User: The target is Transcription regulator AsnC/Lrp ligand binding domain-containing protein, with this sequence: MVVKAYVLVQAQLGMARSVAKAVTKIKGVKMVHAVTGVYDVIAYLELSDMTSLSELVIKKIQSAKGVERTHTAIVV

The starting antibody Fv, numbered sequentially along its heavy chain (HC) and light chain (LC), is: VH: EVQLQQSGPELVKPGASVKMSCKASGYTFTDDTMHWVKQKPGQGLEWIGYIYIITGYTKYNEKFKGKATLTSDKSSSTAYMELSSLTSEDSAVYYCARLGVMRYWGQGTLVTVSA VL: DIVMTQSPATLSVTPGDRVSLSCRASQSVDDELHWYRQKSHESPRLLIKYADTLMSGIPSRFSGSGSGSDFTLSINSVEPEDVGVYYCQNTKDDPYTFGSGTKLEIK

Expert: All structures and binding effects here are computed estimates, with no experimental test behind them.

User: What happens with HC D31F and LC Y50N?

Expert: Predicted binding is reduced. HC D31, in CDR-H1, hydrogen-bonds to target Q62, T70, H71 and T72. Phenylalanine rests against H71 and T72 but makes none of those bonds. LC N50 bonds to the backbone of target S63, which the tyrosine only grazes. The pose shifts and adds contacts, including a salt bridge from HC R103 to target E68, but these apparently fail to compensate. The starting design stays.

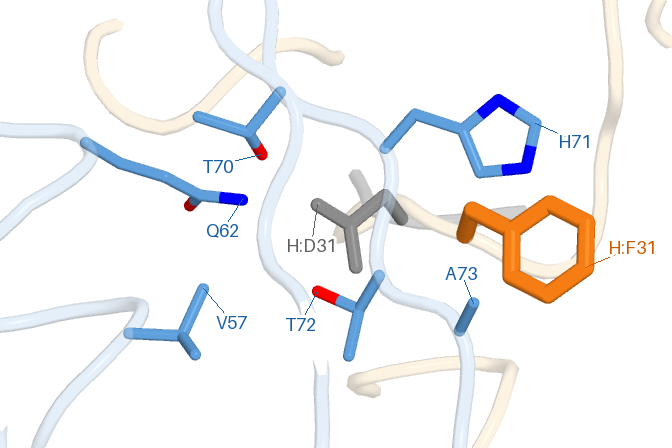
HC D31F near target Q62, T70, H71 and T72, with the old side chain gray, the new one orange and target residues blue. Throughout, dashed lines are the polar contacts of just the one model drawn; a bond that most other predictions lack is treated as absent in the text.

User: And HC D31S with LC D94Q?

Expert: Predicted affinity falls sharply, and no reliable pose emerges, so both are dropped. LC D94 has no steady target contact in the starting design, which makes the loss of HC D31's hydrogen bonding the likelier cause.

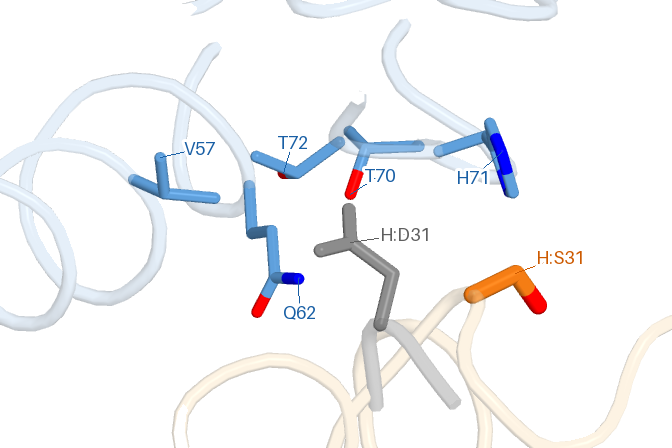
HC D31S with target Q62, T70, H71 and T72.

User: What about HC F29G and LC D94K?

Expert: The pair is predicted to weaken binding and is discarded. HC F29 brushes target Y39 and H71, whereas glycine forms a backbone hydrogen bond to H71 in a shifted pose. LC K94 finds no steady partner. Removing the ring may loosen CDR-H1, but the contacts do not explain the loss.

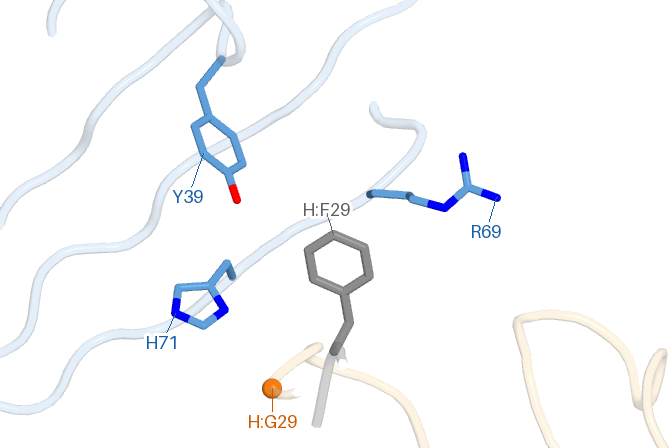
HC F29G with target Y39, R69 and H71.

User: How do HC F29L and HC I54L fare?

Expert: Predicted binding is improved, making this the best design so far. HC L29 settles against target R69. In CDR-H2, HC L54 lies against target strand residues T72 and I74, where isoleucine only skims T72. Better nonpolar packing plausibly outweighs a lost hydrogen bond from HC Y52 to target T72, though neither swap can be credited alone.

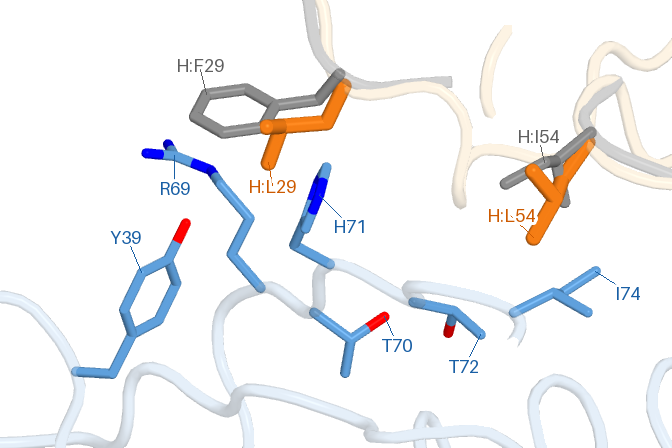
HC F29L and I54L with target Y39, R69, H71, T72 and I74.

User: What does HC M102R do on top of that?

Expert: It is predicted to stabilize the complex and is carried forward. The CDR-H3 methionine has no steady contact, while arginine lies against target R69 and neighboring HC V101 now meets target E68. The added packing may outweigh repulsion between the arginines.

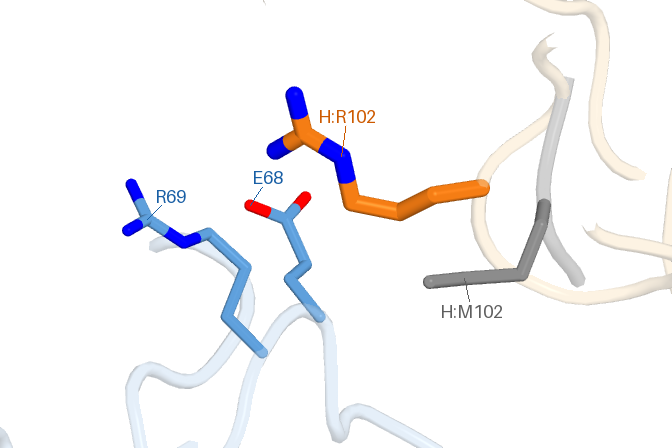
HC M102R with target E68 and R69.

User: What about HC V101M with LC E32H?

Expert: Predicted affinity rises, and both swaps join the best design so far. HC V101 reaches only target E68, but the longer, flexible methionine spreads across Q62, V67, E68, R69 and T70. LC H32 grazes target S63, where glutamate has no steady contact. The methionine probably contributes more, though it is not tested alone.

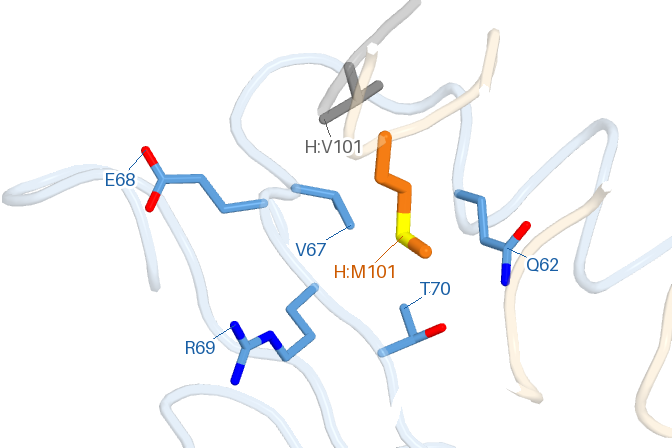
HC V101M with target Q62, V67, E68, R69 and T70.

User: And HC Y57E with HC R102K?

Expert: Predicted binding is weaker, so neither is kept. HC Y57 covers target helix residues T51, S54, E55 and I58 and hydrogen-bonds to E55. Glutamate retains only T51 and S54, and HC K102 makes no steady contact with the target. A new salt bridge between HC K59 and target E55 seems too little to offset this.

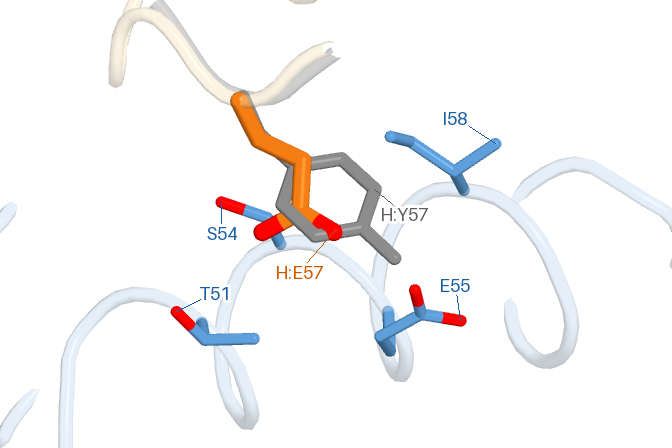
HC Y57E with target T51, S54, E55 and I58.

User: What does LC Y50H do?

Expert: Predicted binding is essentially unchanged, and the tyrosine stays. It only brushes target S63, and histidine has no steady contact, suggesting that this CDR-L2 position contributes little.

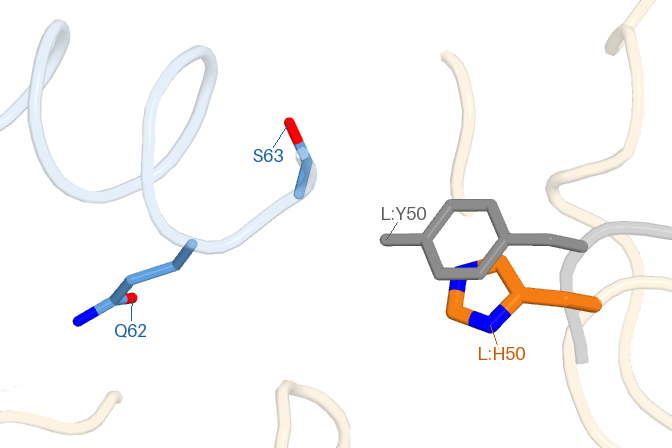
LC Y50H with target Q62 and S63.

User: How about HC D31Y and HC R102Q?

Expert: They are predicted to destabilize the complex substantially and are dropped. HC Y31 hydrogen-bonds to target Q62 and H71 but loses aspartate's bonds to T70 and T72, while HC Q102 only grazes target R69. HC Y52 regains its bond to target T72. Either swap could be responsible, but a ring seems a poor substitute for the compact carboxylate.

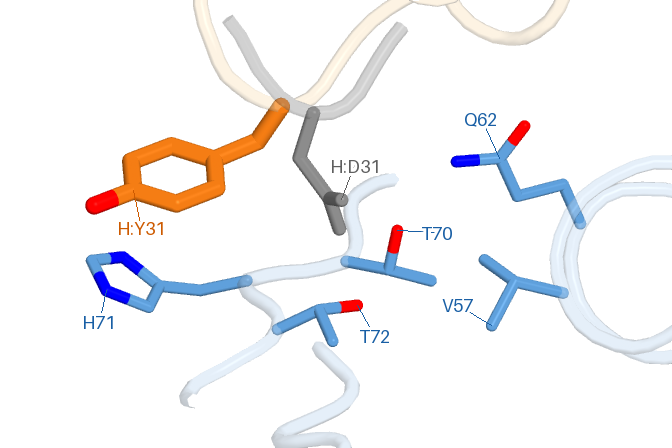
HC D31Y with target Q62, T70, H71 and T72.

User: What happens with HC L54E?

Expert: Predicted affinity falls steeply, so leucine stays. Glutamate loses target I74 and hardly reaches T72. HC D31 also loses its bond to the target H71 backbone, although HC Y52 bonds to T72 again. This patch appears to favor a nonpolar side chain over an acid.

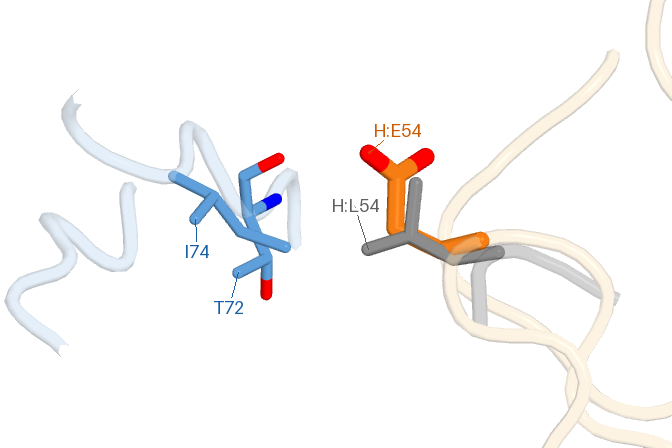
HC L54E with target T72 and I74.

User: And HC Y50R?

Expert: Predicted binding is much weaker, and the swap is discarded. Like tyrosine, arginine rests on target I58, but it puts positive charge near target K59, and HC T33 loses its own contact with I58. Repulsion and poorer packing probably both matter.

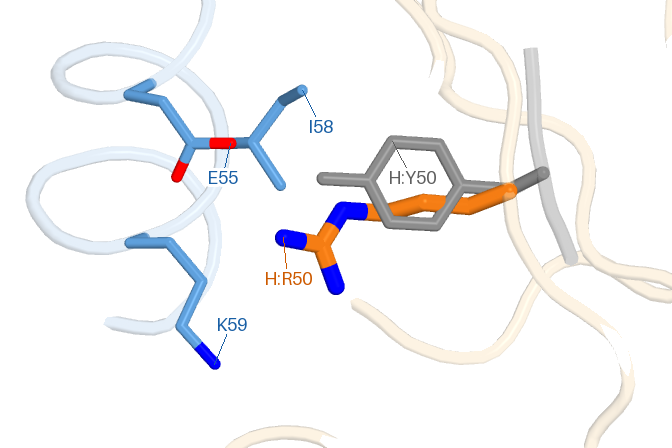
HC Y50R with target E55, I58 and K59.

User: What about HC D32G with LC D94S?

Expert: Predicted binding is reduced, so neither is kept. HC position 32 grazes target Q62 either way. In the best design so far, however, LC D94 in CDR-L3 forms a salt bridge with target K59, which neutral serine cannot make. That is the likelier cause, though glycine could also loosen CDR-H1.

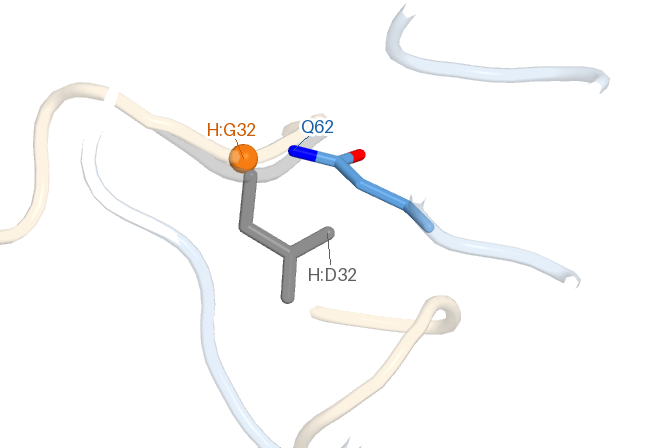
HC D32G with target Q62.

User: How do HC T55D and HC M101R fare?

Expert: The variant is predicted to weaken binding greatly and is set aside. HC D55 preserves threonine's contact with target M50 and hydrogen bond to S54. HC R101, though, touches only target E68, so losing methionine's broad coverage is the more evident explanation.

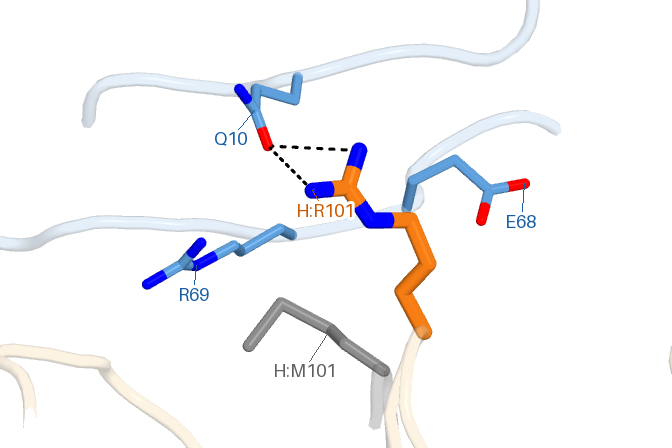
HC M101R with target Q10, E68 and R69, the old binder laid onto the new pose.

User: And HC Y50F with HC Y52V?

Expert: Predicted binding is greatly reduced, with no dependable pose, so both tyrosines stay. They share target I58, and HC Y52 also covers target S54. Phenylalanine removes just a hydroxyl while valine removes a whole ring, making the latter the stronger suspect.

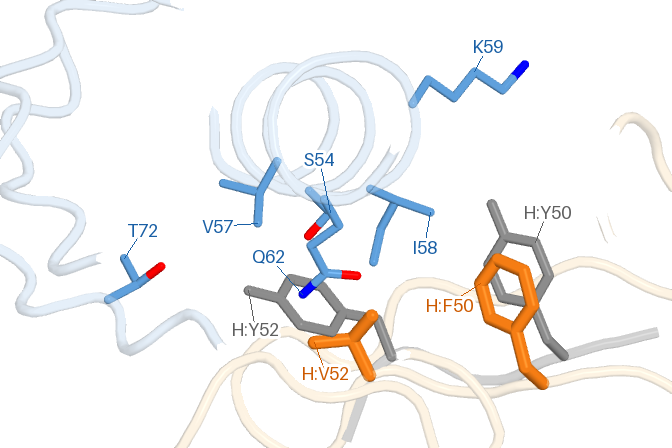
HC Y50F and Y52V with target S54, V57, I58 and K59.

User: What about HC Y50N and HC Y52M?

Expert: Predicted affinity falls a long way, and both are dropped. HC N50 only skims target I58, and HC M52 leaves it, lying against S54, V57 and T72. The pose shifts: HC D31 loses its bonds to target Q62 and T70, while HC D32 takes up T70. The rings may help position the binder by holding I58.

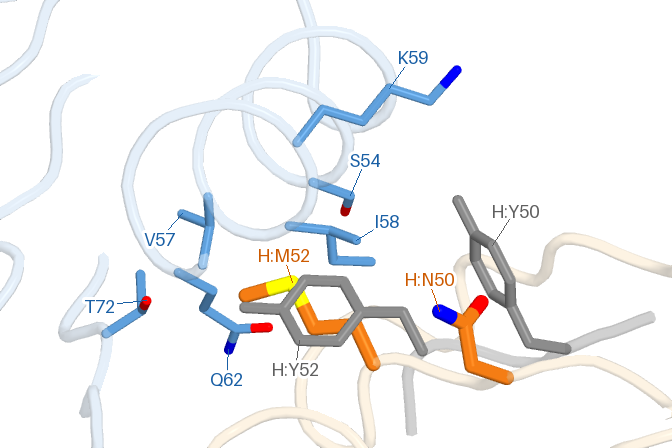
HC Y50N and Y52M with target S54, V57, I58 and T72.

User: And HC Y52V with HC M101Q?

Expert: These are predicted to destabilize the complex severely and are not kept. No trustworthy pose forms, so the new contacts are unknown. The swaps remove a ring from target S54 and I58 and put a polar amide where methionine covers Q62 and V67 through T70. Either could be costly.

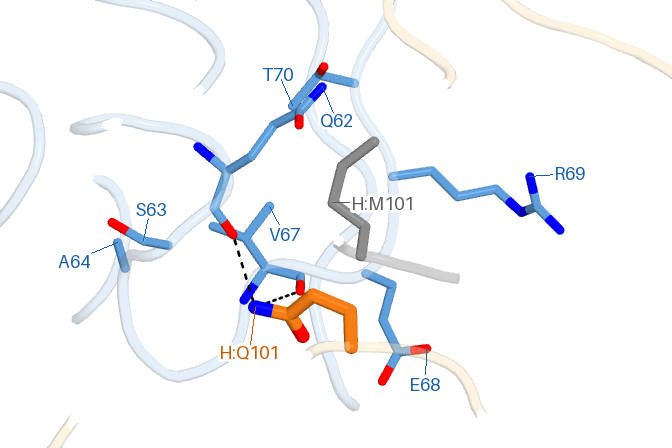
HC M101Q with target Q62, V67, E68, R69 and T70.

User: Which design is best overall?

Expert: The one carrying HC F29L, I54L, V101M and M102R with LC E32H. Its predicted binding is much stronger than the starting design's, and its interface is modeled with confidence.

Its sequence is: VH: EVQLQQSGPELVKPGASVKMSCKASGYTLTDDTMHWVKQKPGQGLEWIGYIYILTGYTKYNEKFKGKATLTSDKSSSTAYMELSSLTSEDSAVYYCARLGMRRYWGQGTLVTVSA VL: DIVMTQSPATLSVTPGDRVSLSCRASQSVDDHLHWYRQKSHESPRLLIKYADTLMSGIPSRFSGSGSGSDFTLSINSVEPEDVGVYYCQNTKDDPYTFGSGTKLEIK

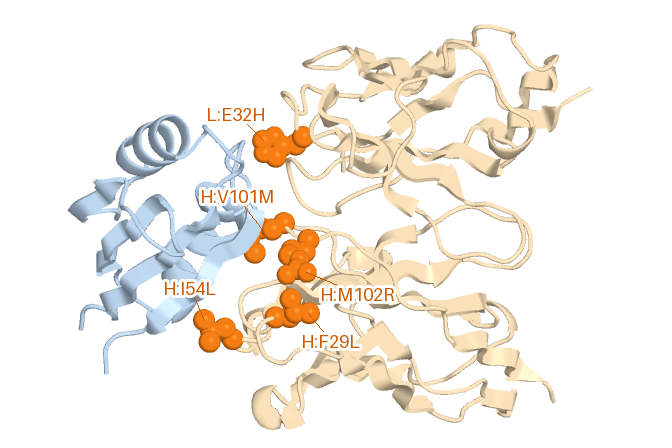
The final complex, with the target pale blue, the binder pale orange and changed side chains as orange spheres.

User: What does this target want from a binder?

Expert: The predictions favor a binder that spans the target helix around I58 and the strand from E68 to I74. On the helix, they favor tyrosines at HC 50, 52 and 57, with LC D94 pairing with target K59. On the strand, they favor HC D31 for hydrogen bonds, nonpolar HC L54 against T72 and I74, flexible HC M101 for broad packing, and HC R102 against R69.

They argue most directly against glutamate at HC 54 and arginine at HC 50. Paired swaps also suggest avoiding replacement of HC D31, loss of the CDR-H2 rings, and polar or charged residues at HC 101.